Our target is a GntR family transcriptional regulator from the Terrabacteria group.

Target sequence: MQIYISNSSEKPIYEQICAQIKTAILNNELKEGEALPSIRFLAKELRISVITTKRAYEELEKSGFITTQAGRGSFVSLKNKEIVREELYRQIEEMMQKAVNTAQTANISKQELIEILDLCYEEVS

Starting minibinder: EDSEEIFRELAREHADEVVAEASGPEEAWREMEESYQQIKREDDKEDARIFREALEERLRERLGD

A model of the two together, with the target as the first chain:
Amino acid sequence: MQIYISNSSEKPIYEQICAQIKTAILNNELKEGEALPSIRFLAKELRISVITTKRAYEELEKSGFITTQAGRGSFVSLKNKEIVREELYRQIEEMMQKAVNTAQTANISKQELIEILDLCYEEVS
Amino acid sequence: EDSEEIFRELAREHADEVVAEASGPEEAWREMEESYQQIKREDDKEDARIFREALEERLRERLGD
């Protein structure tokens, strides 16, 4: 698993870590029950604080993506099947809200956005 | 709100670790300042302020000052 930190990103580093680990889990790069790197190892590899790495892991656990076992480390552990769908829904909603905000600035109508969506689906197929 | 509470707890846990490992109060405060400066660079300003507040509160509590 490769994690990349952007110092020019608007997102705090812990959010960047969370997003990339979630993506790795959602695409099966990290599998159920698989161990994450230790907090100290990852902090050293990324050259960031242990605290920031720990925060990312705590947020992942709160979101239901991992479970931490004291003295054993952190492991991929999805609370239920719906976590994957809920997270994907949340990501889609965020992207759609950004698109709507941009459309409002450009005076692009809802119908025009629907036409753009139709074009996007044509590229997927 | 829940994310803020998680971060405050992490600050307190860090303070406890620093106190346990430090040779004395002077070293504990130095280590805490270094941790804050690193968080300040890695997080947004409001989260860094929250971290510092929780850290200072816990350190005063543990050191009895």

All structures and binding effects described here are computed predictions, not experimental measurements.

The first trial is Phe7Leu, in the binder's first helix, where Phe7 rests against the target's Arg55. The variant is predicted to bind more tightly than the starting design. Leu7 lies against the same arginine, so the contacts don't explain the gain, though a smaller side chain may fit more easily. This variant becomes the reference, the best design so far, on which we build and against which we compare.

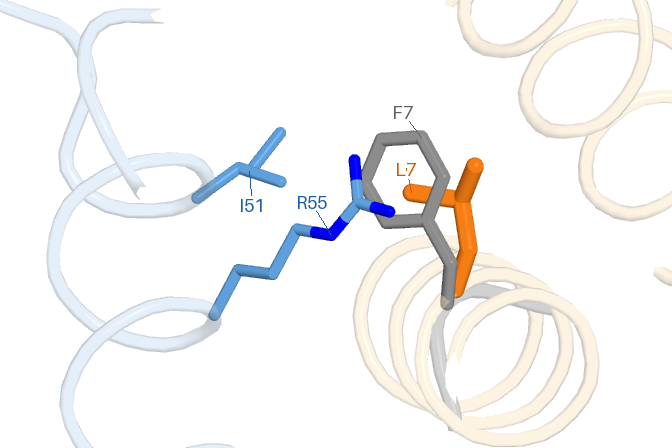
Phe7Leu beside target Ile51 and Arg55, with the old side chain in gray, the new one in orange and target residues in blue. Dashes in these pictures mark polar contacts in a single prediction; the discussion ignores those that don't recur across predictions.

Trial 2 takes us to the binder's second helix with Gln38Glu. Gln38 sits against the target's Ser49. The change is predicted to be neutral, and the reference stands. Glu38 keeps that contact, which suggests that a side chain of similar shape serves here with or without a charge.

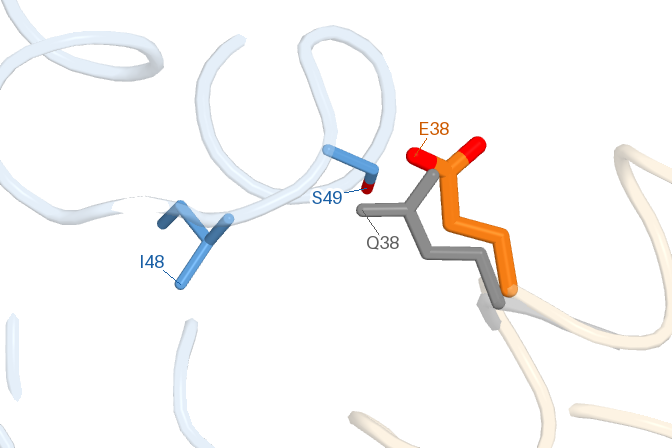
Gln38Glu, shown with target Ile48 and Ser49.

Trial 3 is His14Leu, in the first helix, where the histidine leans on the target's Ile51. This variant ranks worse, so His14 stays. Leu14 touches target Arg40 instead, and the whole binder shifts. Its Leu7 and Leu10 reach target Ile51, with Leu10 also meeting target Val50, but its Asp2 leaves target Lys62 and its Ser3 loses the hydrogen bonds to target Arg55 and Glu59. The histidine probably helps hold the helix in register.

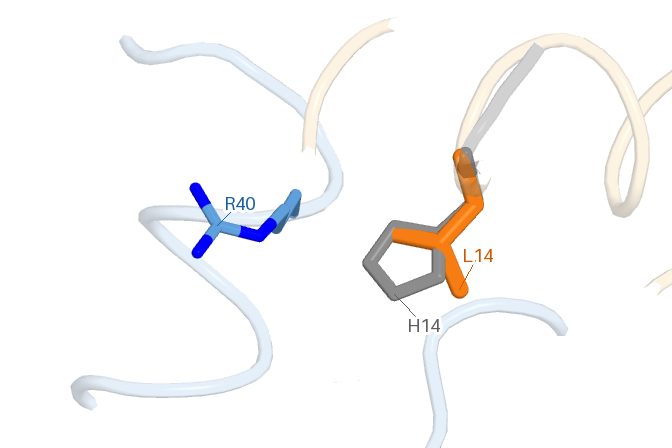
His14Leu near target Arg40, with the old binder superimposed on the new pose.

In trial 4 we have Ile6Lys. Ile6, also in the first helix, nestles against the target's Glu58, Glu59 and Lys62. The calculation disfavors the change, and we leave it behind. The binder can't be placed reliably, so there are no new contacts to interpret. Nearby glutamates might seem to invite a lysine, but charged side chains also have hydrocarbon stems, and a compact nonpolar residue may suit those better.

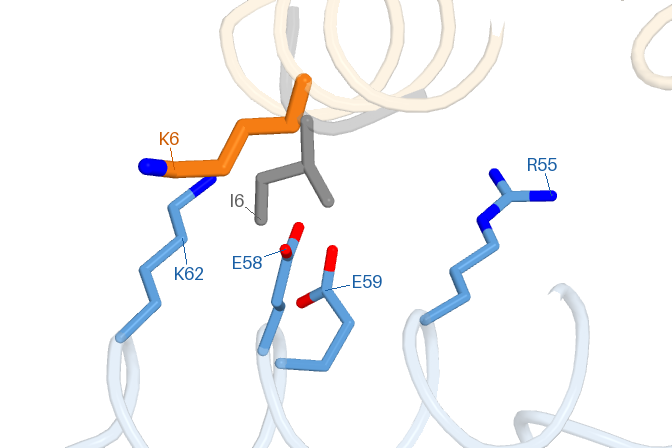
Ile6Lys, shown with target Arg55, Glu58, Glu59 and Lys62.

Trial 5, Asp44Thr, falls in the loop between the binder's second and third helices, where Asp44 has no lasting contact with the target. The change is predicted to be beneficial. Thr44 settles against the target's Pro12, plausibly because threonine's methyl group is a better partner for a proline ring than a carboxylate is. The reference now carries Phe7Leu + Asp44Thr.

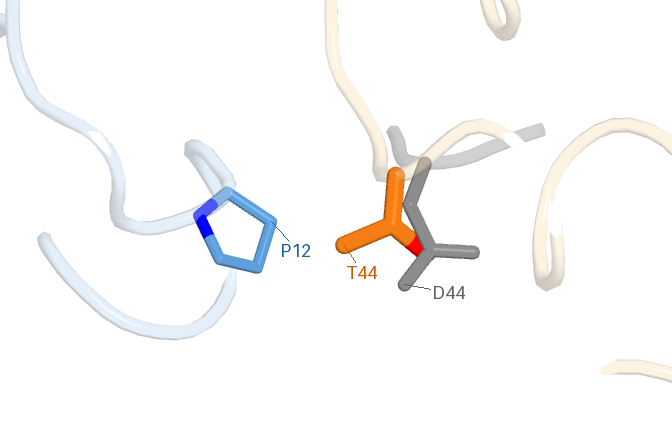
Asp44Thr beside target Pro12.

Trial 6 is Ser3Glu, at the start of the first helix. The serine forms hydrogen bonds with the target's Arg55 and Glu59. The variant is predicted to bind far more weakly and is set aside. Glu3 only grazes target Tyr14 and Arg55, and the hydrogen bonds are gone. A likely reason is that glutamate is too long for this spot, and it also brings a negative charge toward target Glu59.

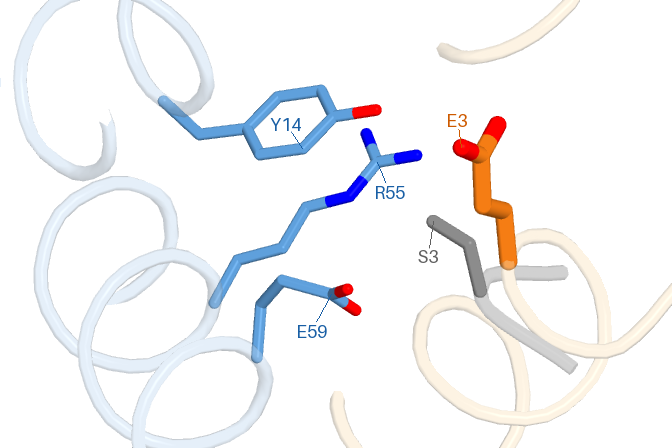
Ser3Glu, shown with target Tyr14, Arg55 and Glu59.

Trial 7 is Ile6Met. In the current reference, the binder's Ile6 lies against target Glu58 and Glu59. The variant ranks worse, and we keep isoleucine. Met6 touches both glutamates and target Lys62 as well, so lost contacts aren't the explanation. Methionine and lysine are both long and flexible, and the stiffer, branched shape of isoleucine may be what matters.

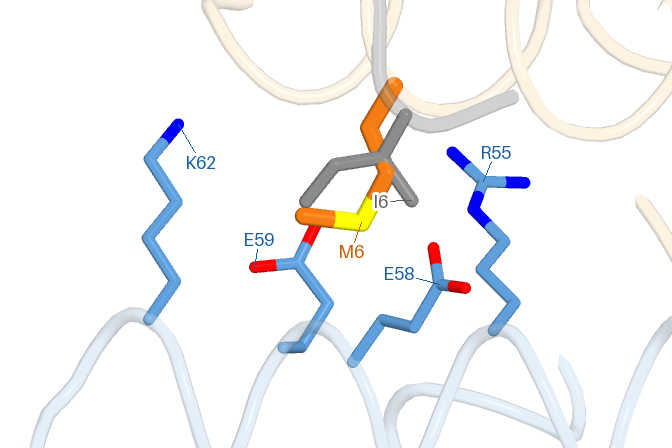
Ile6Met among target Arg55, Glu58, Glu59 and Lys62.

With Ser3Gln, trial 8 again replaces the binder hydroxyl that bonds to target Arg55 and Glu59. The change is predicted to be strongly deleterious, so Ser3 remains. Gln3 actually keeps hydrogen bonds to both partners, and it also bonds to and presses against target Tyr14, but the binder's Ile6 comes away from target Glu58. Taken with the glutamate result, this points to size: a longer side chain may push the helix out of place even while it makes hydrogen bonds.

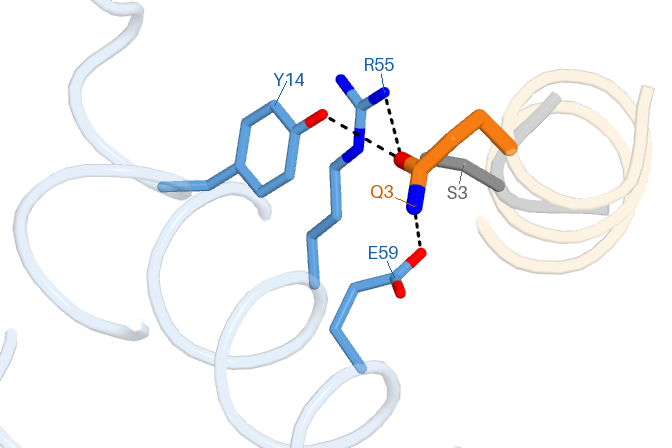
Ser3Gln beside target Tyr14, Arg55 and Glu59.

Trial 9 returns to the binder's loop with Asp43Asn. Asp43 forms a salt bridge with the target's Arg55. The variant is predicted to bind worse and isn't carried forward. Asn43 still offers the arginine a hydrogen bond, but the charge pairing is lost, as is the backbone hydrogen bond between binder Glu42 and target Ile13. The charge seems to help seat this whole stretch of the binder.

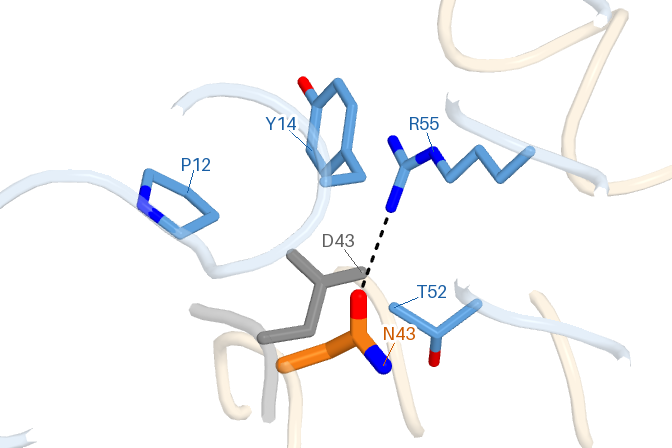
Asp43Asn, shown with target Pro12, Tyr14, Thr52 and Arg55.

Trial 10 is Ser35Gly, in the second helix, where the serine just brushes the target's Ile51. The change is disfavored by the calculation, and the reference holds. Gly35 makes no consistent contact with the target. So little contact is lost that the cost may lie within the binder, since glycine's flexible backbone tends to destabilize a helix.

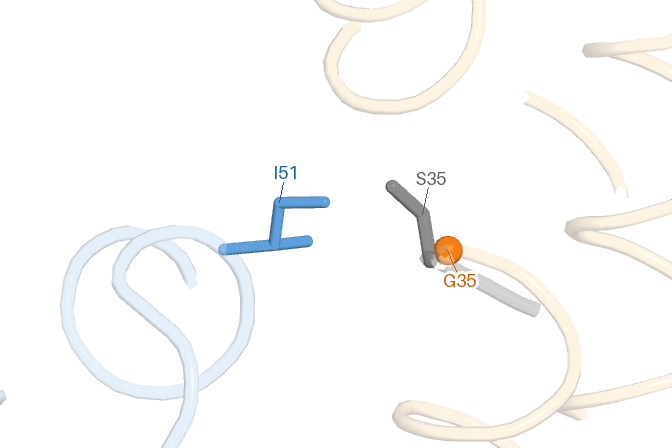
Ser35Gly near target Ile51.

Trial 11 is Glu42Arg, at the end of the second helix. Glu42 makes a backbone-to-backbone hydrogen bond with target Ile13 and fits against target Ile13, Ile48 and Ser49. It also forms hydrogen bonds with the backbone and side chain of that serine and with target Thr52. The variant ranks far worse and is dropped. No dependable bound arrangement emerges with Arg42. Presumably a long, positive hydrogen bond donor can't stand in for a carboxylate that accepts bonds from hydroxyl and backbone groups.

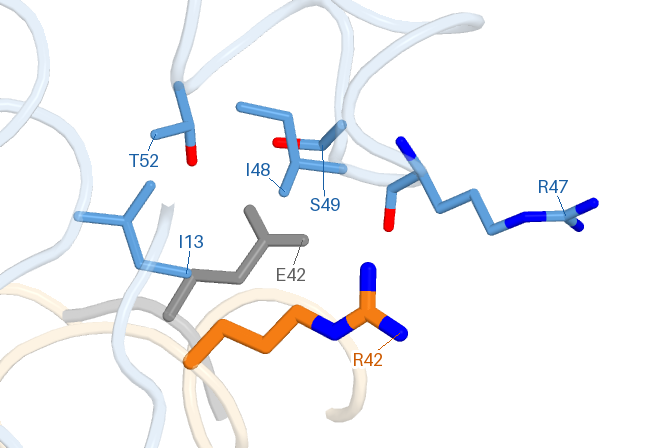
Glu42Arg with target Ile13, Arg47, Ile48, Ser49 and Thr52, the variant superimposed on the earlier design's pose.

In trial 12 the change is Glu9Arg, in the first helix, where Glu9 has no regular partner on the target. This variant is predicted to bind more tightly. Arg9 forms a salt bridge with target Glu58, and that charge pairing is the likely source of the gain. Nearby, the binder's Glu13 is no longer close to the like-charged Glu58, although its Glu1 now is, and its Ile6 loses touch with target Glu59. The reference becomes Phe7Leu + Glu9Arg + Asp44Thr.

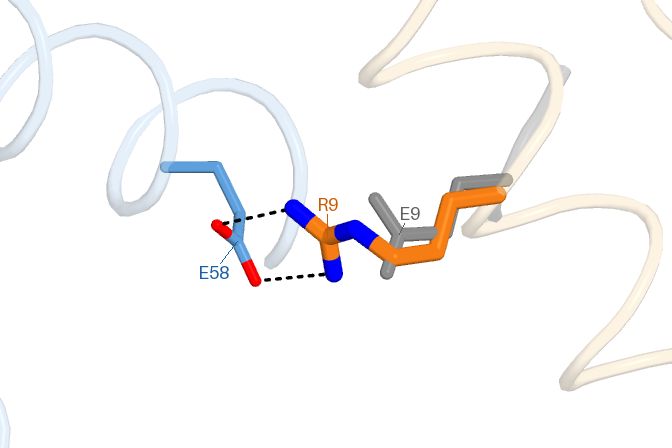
Glu9Arg beside target Glu58.

Trial 13, Glu42Thr, replaces the binder glutamate that bonds to target Ile13, Ser49 and Thr52 and rests on target Ile48. The calculation strongly disfavors it, so Glu42 is retained. Thr42 keeps only the contact with Ile48, and the binder's Thr44 parts from target Pro12. A new salt bridge from binder Glu17 to target Lys54 and a hydrogen bond from binder Asp43 to target Thr52 don't compensate. Considering arginine and threonine together, the site appears to need glutamate's combination of reach and charge.

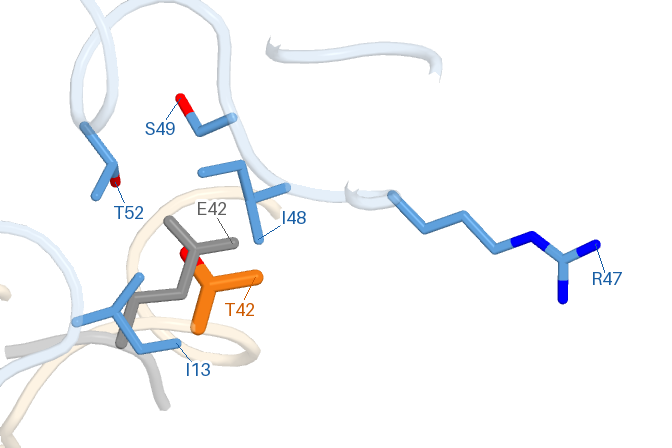
Glu42Thr, shown with target Ile13, Arg47, Ile48, Ser49 and Thr52.

Trial 14 is Asp2Asn, just ahead of the binder's first helix, where Asp2 makes only glancing contact with target Lys62. The variant ranks about level with the reference, which stays as it is. Asn2 touches the lysine just as lightly, so the negative charge probably contributes little.

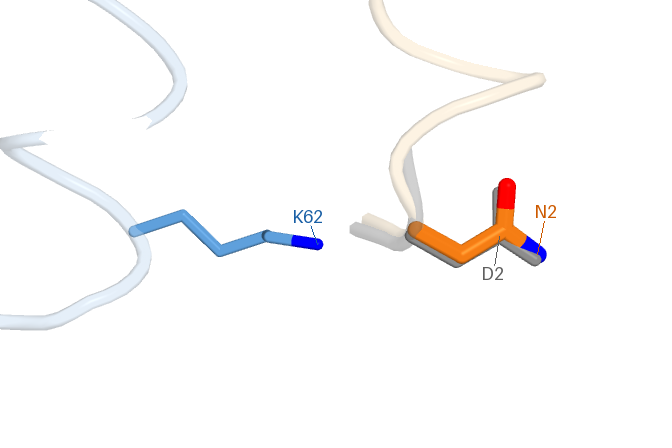
Asp2Asn near target Lys62.

Trial 15 is Leu7Tyr, at the first-helix position that lies against target Arg55. The variant is predicted to bind much worse, and we keep leucine. Tyr7 still contacts the arginine, as binder Ile6 now does too, and binder Glu17 pairs with target Lys54. But the binder loses Ser3's hydrogen bond to target Glu59, Asp43's salt bridge to target Arg55 and Thr44's contact with target Pro12. Since phenylalanine also ranks below leucine, an aromatic ring probably crowds the region around the arginine.

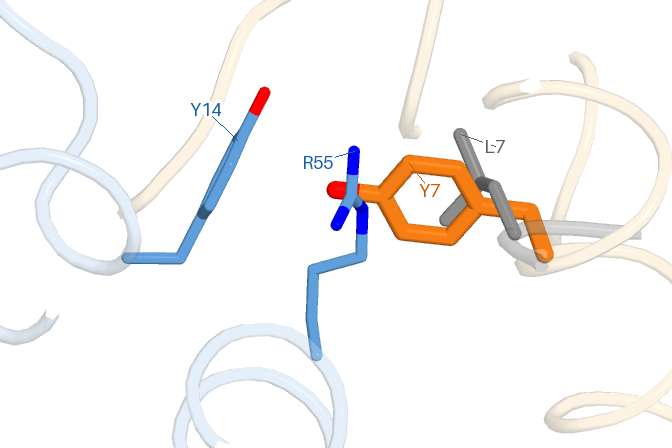
Leu7Tyr beside target Tyr14 and Arg55.

Trial 16, Asp2Thr, revisits the binder aspartate that skims target Lys62. The change is predicted to be neutral, leaving the reference unaltered. Thr2 has the same faint contact, and together with the asparagine result this suggests a tolerant position at the edge of the interface.

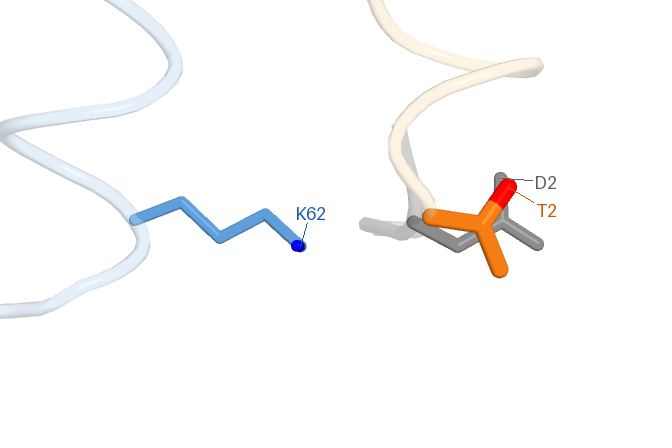
Asp2Thr near target Lys62.

The best design overall is therefore Phe7Leu + Glu9Arg + Asp44Thr. It is predicted to bind far better than the starting design, and its interface is modelled with confidence.

Its sequence is: EDSEEILRRLAREHADEVVAEASGPEEAWREMEESYQQIKREDTKEDARIFREALEERLRERLGD

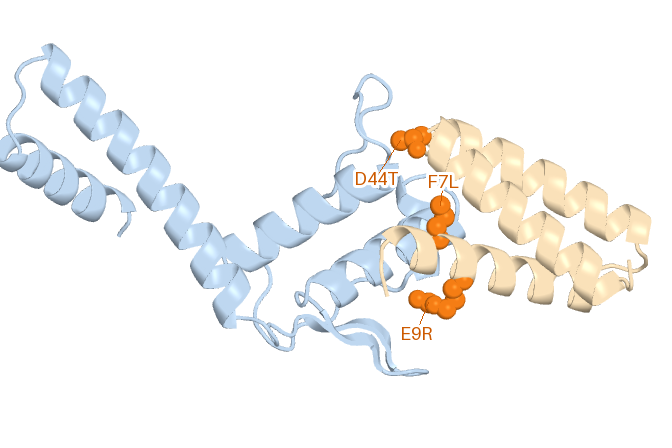
The whole final complex, with the target in pale blue, the binder in pale orange and the side chains that differ from the start as orange spheres.

So what does this target want from a binder? The predictions favor a glutamate at binder position 42, bonding to target Ile13, Ser49 and Thr52. Around target Arg55, they favor a small serine at binder position 3, leucine at 7 and a negatively charged aspartate at 43. Beside target Glu58, they prefer a branched isoleucine at binder position 6 and a positive arginine at 9. They also favor the binder's Thr44 against target Pro12 and its His14 against target Ile51. The binder's Leu10, Ile39, Asp47 and Phe51 contribute to the modelled interface as well, but no trial tests them.

The largest predicted penalties come from replacing the binder's Glu42, lengthening its Ser3 or putting tyrosine at position 7. The predictions also argue against long, flexible side chains at 6, leucine at 14, glycine at 35 and loss of the charge at 43. Binder positions 2 and 38 tolerate the changes tried, so they look like the places with the most freedom.